# Designing a nanobody against an Arthrobacter Hpt domain

The target is an Hpt domain-containing protein from an unclassified Arthrobacter, and the sequence used may be a single domain of it. The binding site is a helical surface that mixes hydrophobic and charged side chains.

Target sequence: MYRTNRSVLPLILSPQDRVPLIDQDTLMALADQLENPSAVKAFILDFIHVWDERFIRLADTVSRRDHAAAMEAVLSVRTSSMMVGAARLASLASALEESIQLNDPIKAADILPIVEACGIQTIRELALCSESVLG

Starting nanobody: EVQLLESGGGLVQPGGSLRLSCAASGRTFSAILMAWFRQAPGKERELVSEILKRGSTAYADSVKGRFTISRDNSKNTLYLQMNSLKPEDTAVYYCNALVIGRGGASEYWGQGTLVTVSS

Modelled complex:
């Protein structure tokens, strides 16, 4: 295995071009279902405000190899990401979930920094998107 | 209202180090996300590094291992420690802050500080 940063995990993660950071269709469907733009905005802002704590708990439980807590934490990331249309983050969370299920802590540790970076990128995009789309 | 002012740029030889600072002024600083961007001549502005309020960080691949982002909330200051500098790091470096309020997001930019890496 050659030594490169994030590119050493090509088998687990889709290329960025294949899974969008934010799925706009999901956001629009949520807006239609809730029939209230303010409710969608609140949903997105909650995701943004909780992300730091949610990621810290995920990283801590994975590094401590607390299997039950790590599963709970990664499912929380995946589910909340899906709800706000953060498709790439949800895809990364699914890959991490699989490594936890297979009891592969080395692979889980390799995926964590990719989730972290994607999470931060997602926060930036959701914040800017909530200003222009959901007004 | 937040005003961002970068400092610490200058001329340095390859392999050298610089430390950039970004001072925030105005009302109480509470950015959820701060970042450094850079723009080299003839290129588009690109993200270099970012840091969340509670310290989670991300870096562009091109600077990973050489640059360290940090923030001091008590001084309302963002830092970028740049080590092992290369000519391709030559750019204007911009401070960026995202502040989230009840009405949504506000994005703030500094005016930039020039970093030149040349022998």
């Amino acid at each position: 295995m050659y030594r490169t940063n994030r590119s050493v995990l090509p088998l687990i993660l889709s290329p960025q071009d294949r899974v969008p950071l934010i799925d706009q269709d999901t956001l629009m469907a949520l807006a239609d279902q809730l029939e209230n733009p303010s409710a969608v905005k609140a949903f997105i802002l909650d995701f943004i405000h909780v992300w730091d704590e949610r990621f810290i708990r995920l990283a801590d439980t994975v590094s401590r190899r607390d299997h039950a807590a790590a599963m709970e934490a990664v499912l929380s990331v995946r589910t909340s990401s899906m709800m706000v249309g953060a498709a790439r983050l949800a895809s990364l969370a699914s890959a991490l979930e699989e490594s936890i299920q297979l009891n592969d802590p080395i692979k889980a540790a390799d995926i964590l920094p990719i989730v972290e970076a994607c999470g931060i990128q997602t926060i930036r995009e959701l914040a800017l998107c909530s200003e222009s789309v959901l007004g | 209202e937040v005003q961002l002012l970068e400092s610490g740029g200058g001329l340095v030889q390859p392999g050298g180090s610089l430390r950039l600072s970004c001072a925030a002024s105005g009302r109480t600083f509470s950015a959820i996300l701060m970042a450094w961007f850079r723009q080299a001549p003839g290129k588009e502005r690109e993200l270099v590094s970012e840091i969340l309020k509670r310290g989670s960080t991300a870096y562009a691949d091109s600077v990973k291992g050489r640059f360290t982002i940090s923030r001091d909330n008590s001084k309302n200051t963002l830092y970028l420690q740049m080590n092992s500098l290369k000519p391709e790091d030559t750019a204007v470096y911009y401070c960026n802050a995202l502040v989230i309020g009840r009405g949504g997001a506000s994005e703030y930019w500094g005016q930039g500080t020039l970093v030149t890496v040349s022998s």

All structures and outcomes here are computed predictions, with no experimental measurement behind them. Numbering is sequential along each chain and follows no antibody scheme.

In the starting design, the target's Arg124 is surrounded by binder residues: Glu50 and Glu107 form salt bridges with it, Asn96 forms a hydrogen bond, and Leu33, Phe37 and Leu98 lie against it. The binder's CDR2 covers the target's Asp52, Ile56, Glu116 and Ile120, while CDR3 reaches Lys41, Leu45, Ala127 and Glu131. Each design is built on the best design so far and compared with it.

## 1. Ile100Trp and Gly101His

Making Ile100Trp and Gly101His in CDR3 is predicted to be harmful. Ile100 rests on the target's Leu45, and the larger tryptophan reaches Ile48 as well. Gly101 only grazes Leu45, and histidine finds no lasting partner. The contacts do not explain the decline, though the loop may depend on glycine's flexibility.

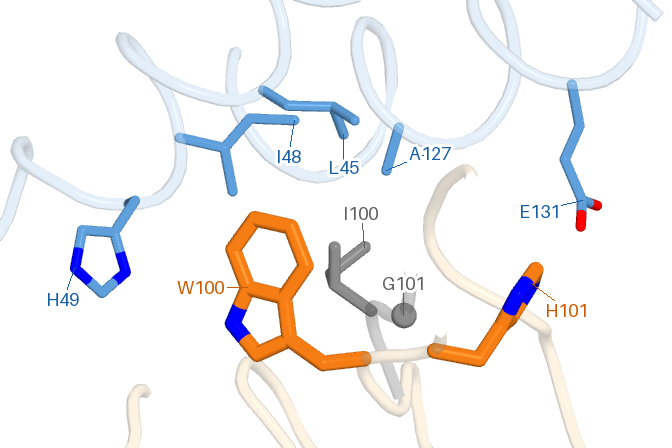
Ile100Trp and Gly101His near the target's Leu45, Ile48 and His49, with old side chains in gray, new ones in orange and target residues in blue. Only one of the repeated predictions is pictured each time, with dashes for its possible hydrogen bonds; the text goes by what most predictions agree on, which may be fewer bonds.

## 2. Glu50Phe and Leu52Phe

With Glu50Phe and Leu52Phe in CDR2, the design greatly underperforms the start in silico. Both original residues touch the target's Ile120, with Glu50 also pairing with Arg124 and Leu52 lying against Asp52. The variant cannot be placed reliably, so its contacts are unknown. Phenylalanine cannot form the salt bridge, and two rings may crowd this area.

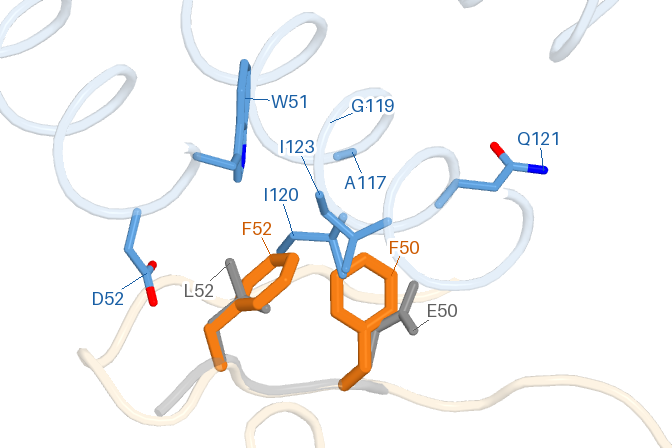
Glu50Phe and Leu52Phe overlaid on the earlier pose, near the target's Trp51, Asp52 and Ile120.

## 3. Gly103Tyr and Ala105Asn

The CDR3 changes Gly103Tyr and Ala105Asn are predicted to be harmful together. Gly103 makes a backbone hydrogen bond to the target's Lys41, which tyrosine merely brushes. Asn105 keeps alanine's backbone bond to the target's Glu131, packs against that residue, and trades packing on Ala127 for a hydrogen bond to its backbone. The loss at Lys41 may outweigh these gains.

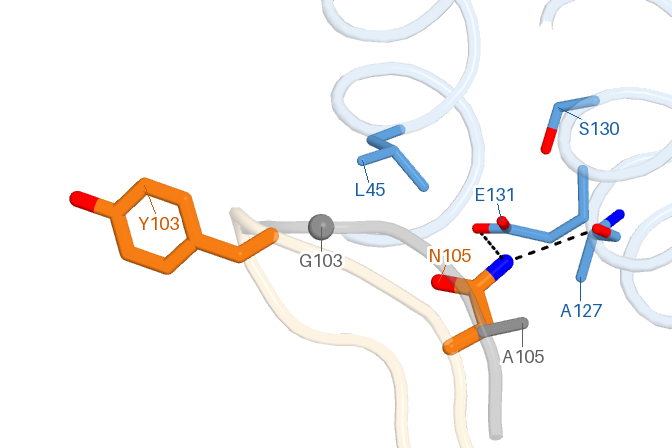
Gly103Tyr and Ala105Asn with the target's Leu45, Ala127 and Glu131.

## 4. Leu33Tyr and Ala105Arg

Combining Leu33Tyr in CDR1 with Ala105Arg in CDR3 is predicted to be very harmful. Leu33 sits against the target's Ile120 and Arg124, and Ala105 against Ala127. No trustworthy complex emerges for the variant. Both replacements are larger and may not fit, but their effects cannot be separated.

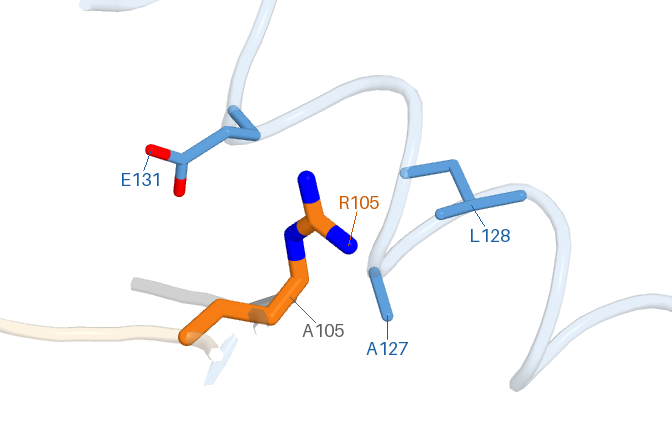
Ala105Arg overlaid on the earlier pose, beside the target's Ala127, Leu128 and Glu131.

## 5. Leu52Ala and Leu98Phe

A design carrying Leu52Ala in CDR2 and Leu98Phe in CDR3 underperforms in silico by a wide margin. Alanine loses leucine's contact with the target's Ile120 and hardly reaches Asp52. Phe98 stays on the target's Arg124 and extends to Ala127 and Leu128.

Elsewhere in the binder, Ser56 gains contact with Ile120 as Leu33 loses it, and Glu107 gives up its salt bridge to Arg124. Poorer hydrophobic cover for Ile120 is a plausible cause, as is the bulk of the new ring.

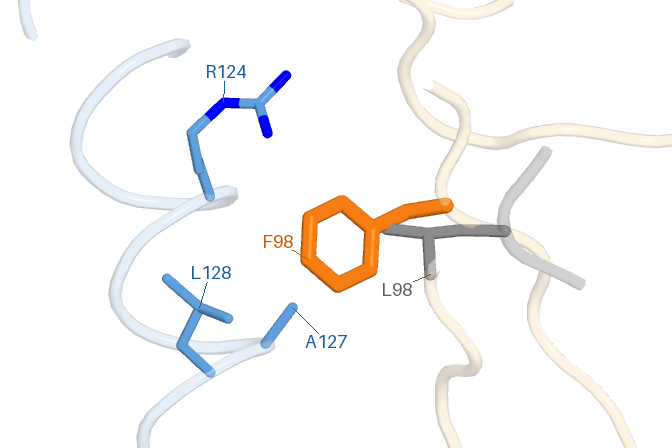
Leu98Phe with the target's Arg124, Ala127 and Leu128.

## 6. Ala35Ser and Gly103Lys

Together, Ala35Ser in CDR1 and Gly103Lys in CDR3 are predicted to do substantial harm. Ala35 scarcely meets the target's Arg124, whereas serine hydrogen-bonds to it. Lys103 retains the backbone bond to the target's Lys41, and the binder's Leu98 gains contact with Ala127. These contacts do not account for the result. Losing a flexible glycine or adding positive charge near Lys41 might contribute.

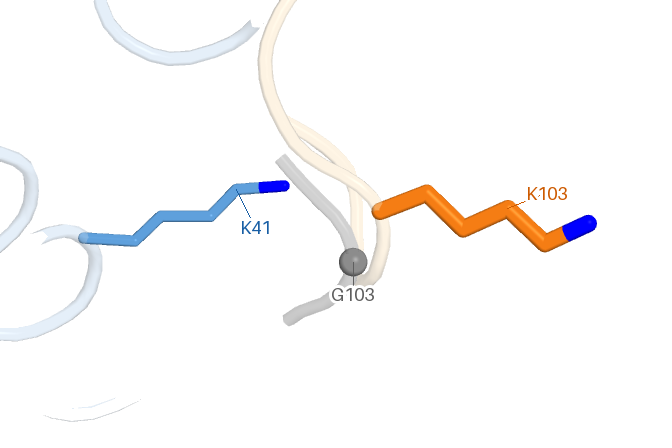
Gly103Lys beside the target's Lys41.

## 7. Leu52Ser and Ile100Arg

Pairing Leu52Ser in CDR2 with Ile100Arg in CDR3 gives a design that underperforms the start in silico. Serine hydrogen-bonds to the target's Asp52 but gives up leucine's packing there and on Ile120. Where Ile100 rests on the target's Leu45, arginine only skims Leu45 and His49. One new polar bond probably cannot repay the hydrophobic contact lost at both positions.

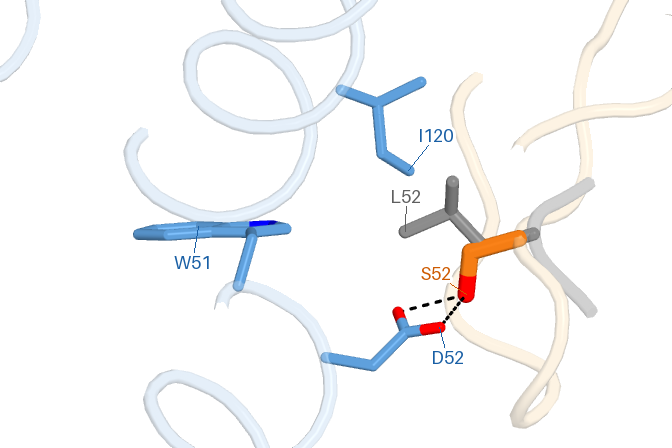
Leu52Ser with the target's Trp51, Asp52 and Ile120.

## 8. Asn96Gln and Leu98Trp

In CDR3, Asn96Gln and Leu98Trp are predicted to be a very harmful pair. Both original residues engage the target's Arg124, Asn96 by a hydrogen bond and Leu98 by packing. The variant's position is too uncertain to assign contacts. Enlarging two neighbors of the arginine at once may leave it too little room.

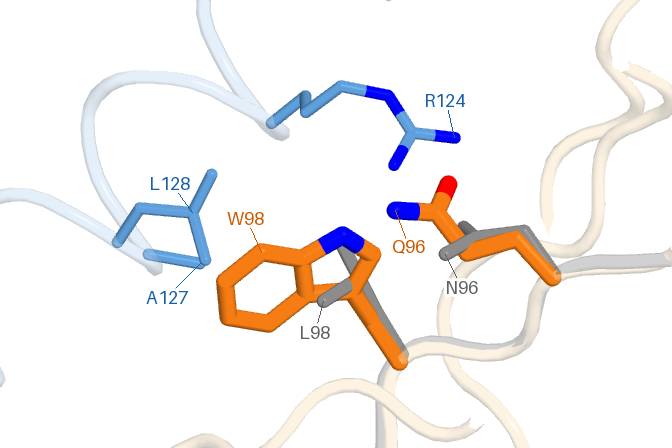
Asn96Gln and Leu98Trp overlaid on the earlier pose, near the target's Arg124, Ala127 and Leu128.

## 9. Leu33Gln and Leu52Val

With Leu33Gln in CDR1 and Leu52Val in CDR2, the nanobody severely underperforms in silico. Both leucines lie on the target's Ile120, and the variant has no dependable docked arrangement. Glutamine is polar and valine is shorter than leucine, so the pair probably covers this hydrophobic spot less well.

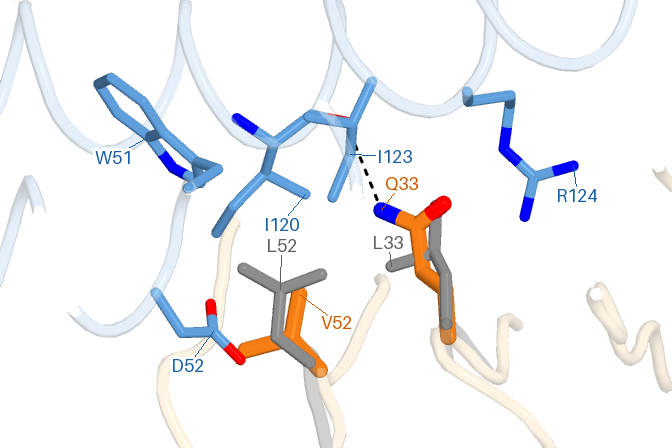
Leu33Gln and Leu52Val with the target's Asp52, Ile120 and Arg124.

## 10. Ile32Lys and Arg54Leu

Making Ile32Lys in CDR1 and Arg54Leu in CDR2 is predicted to be helpful, and this replaces the start as the best design so far. Ile32 simply rests on the target's Ile48. Lysine keeps that contact, hydrogen-bonds to the backbone of Ile48 and His49, and forms a salt bridge with Asp52. Leu54 lies against the target's Asp52 and Ile56, as arginine does, and adds a backbone hydrogen bond to Asp52.

Lysine's hydrocarbon stem and charged tip seem suited to this mixed surface, and leucine is a natural neighbor for Ile56. Either change could supply the gain, and both are carried forward.

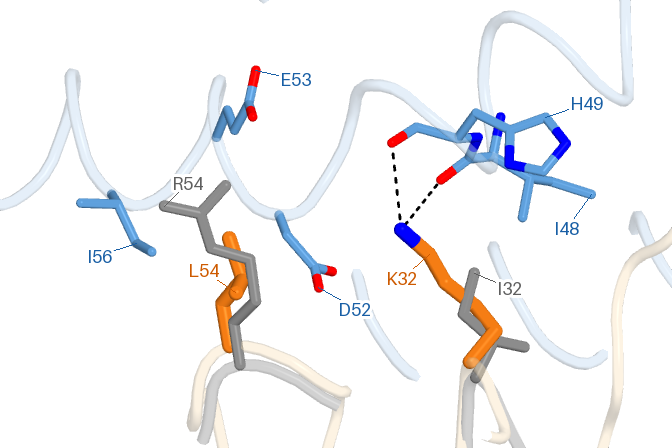
Ile32Lys and Arg54Leu with the target's Ile48, His49, Asp52 and Ile56.

## 11. Lys32Trp and Lys53Arg

A design with Lys32Trp in CDR1 and Lys53Arg in CDR2 greatly underperforms design 10 in silico. Tryptophan leans on the target's His49 but loses lysine's salt bridge, hydrogen bonds and contact with Ile48. The binder's position 53 goes from a faint touch on the target's Asp52 to a backbone hydrogen bond. Losing the Lys32 interactions is the likelier cause, although it is not tested alone.

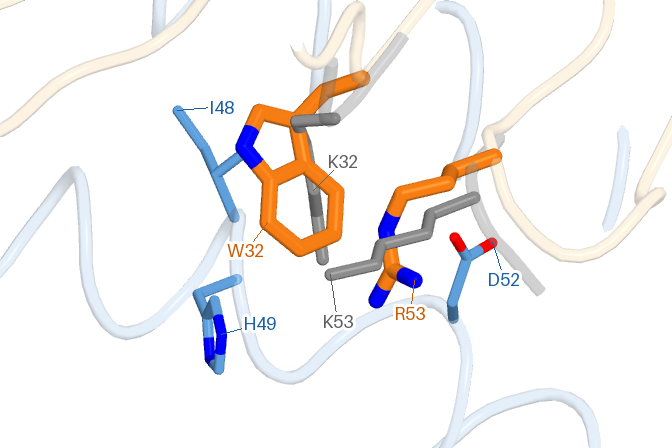
Lys32Trp and Lys53Arg with the target's Ile48, His49 and Asp52.

## 12. Thr57Ser and Leu98Ile

With Thr57Ser in CDR2 and Leu98Ile in CDR3, the nanobody outperforms design 10 in silico and becomes the best design so far. Ser57 keeps threonine's backbone hydrogen bond to the target's Glu116. Ile98 stays against the target's Arg124 and also reaches Leu128, which may improve packing without the bulk of a ring, though neither change is isolated.

The binder's Glu107 loses its salt bridge to Arg124. That bridge therefore seems dispensable, and its loss alone is unlikely to explain design 5.

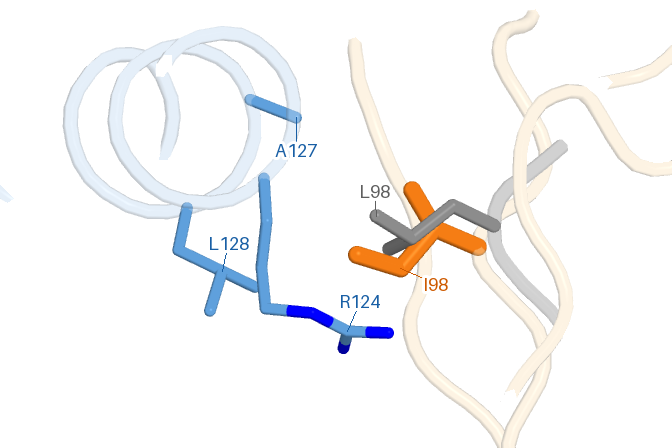
Leu98Ile with the target's Arg124, Ala127 and Leu128.

## 13. Leu33Lys and Gly104Arg

Adding Leu33Lys in CDR1 and Gly104Arg in CDR3 to design 12 is predicted to be very harmful. Leu33 lies against the target's Arg124, while Gly104 lightly touches Lys41, Leu45 and Glu131. The variant cannot be positioned with confidence. Lys33 may repel Arg124, and arginine may not fit in the glycine's place.

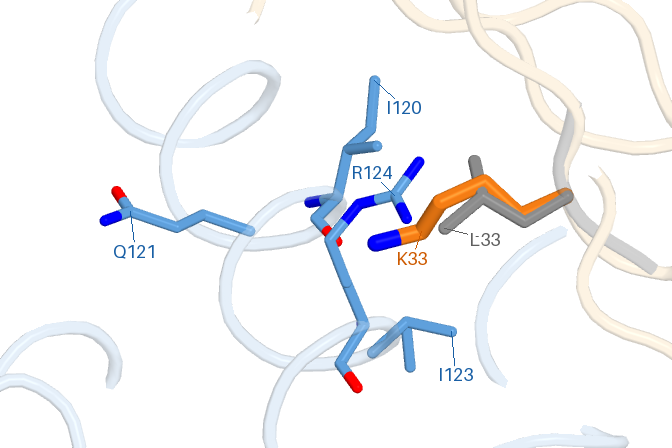
Leu33Lys overlaid on the earlier pose, near the target's Ile120, Ile123 and Arg124.

## 14. Ile98Lys and Glu107Ala

The CDR3 pair Ile98Lys and Glu107Ala underperforms design 12 in silico by a large margin. Ile98 contacts the target's Arg124 and Leu128, and Glu107 rests on Leu128. The new contacts are unknown because the modelled complex is unreliable. Both changes make the surroundings of Arg124 more positive, which probably compounds any loss of packing.

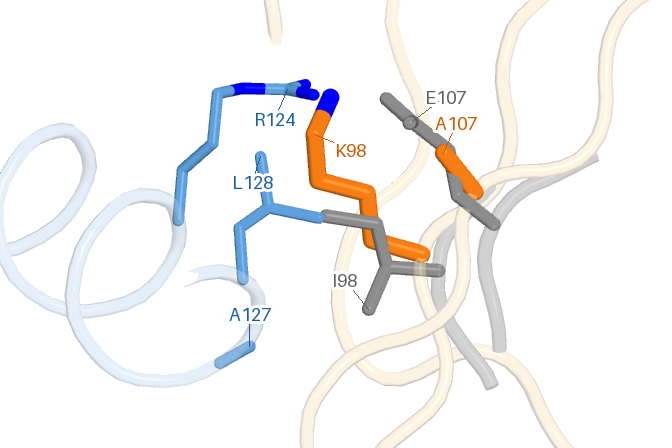
Ile98Lys and Glu107Ala overlaid on the earlier pose, beside the target's Arg124, Ala127 and Leu128.

## 15. Ala31Ile and Ala105Gly

Ala31Ile in CDR1 and Ala105Gly in CDR3 are predicted to be harmless but bring no clear gain, so neither is kept. Position 31 has no stable target contact with either side chain. Gly105 exchanges alanine's packing on the target's Ala127 and bond to Glu131 for a backbone-to-backbone hydrogen bond with Ala127.

Elsewhere in the binder, Ser106 bonds to Glu131, Ile100 touches Ala127, and Glu107 regains its salt bridge to Arg124. The gains and losses appear to balance.

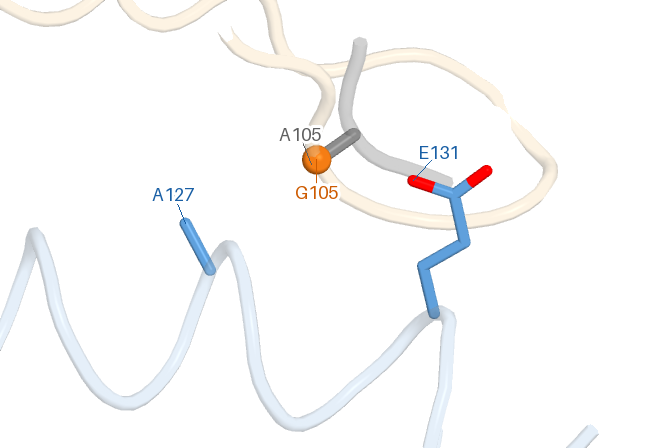
Ala105Gly with the target's Ala127 and Glu131.

## The final design

Design 12 is the best overall. It carries Ile32Lys, Arg54Leu, Thr57Ser and Leu98Ile, far outperforms the start in silico, and has a confidently predicted interface.

Final sequence: EVQLLESGGGLVQPGGSLRLSCAASGRTFSAKLMAWFRQAPGKERELVSEILKLGSSAYADSVKGRFTISRDNSKNTLYLQMNSLKPEDTAVYYCNAIVIGRGGASEYWGQGTLVTVSS

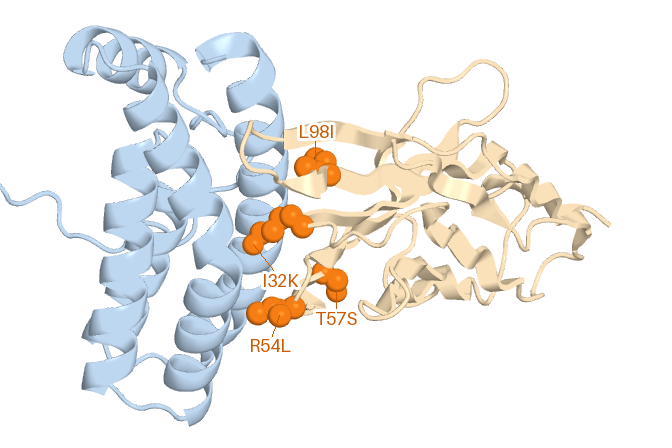
The whole final complex, with the target in pale blue, the binder in pale orange and side chains that differ from the start as orange spheres.

## What this target wants from a binder

The predictions favor a close fit around the target's Ile120 and Arg124. On the binder, this means an acidic Glu50, a hydrogen-bonding Asn96, and hydrophobic Leu33, Phe37, Leu52 and Ile98. Near the target's Asp52, they favor Lys32 for charge pairing alongside Leu54 against Ile56. At the edges, the binder's Ser56 and Ser57 bond to Glu116, a hydrophobic Ile100 now lies on Ile48 and His49, and small residues at 103 and 105 offer backbone hydrogen bonds.

Because every change comes in a pair, advice on single positions is an inference. The predictions disfavor replacing the binder's Leu33, Glu50 or Leu52, putting aromatic rings at 32 or 98, adding positive charge near the target's Arg124, and swapping the CDR3 glycines for large residues. They favor preserving the central packing over collecting extra hydrogen bonds at its expense.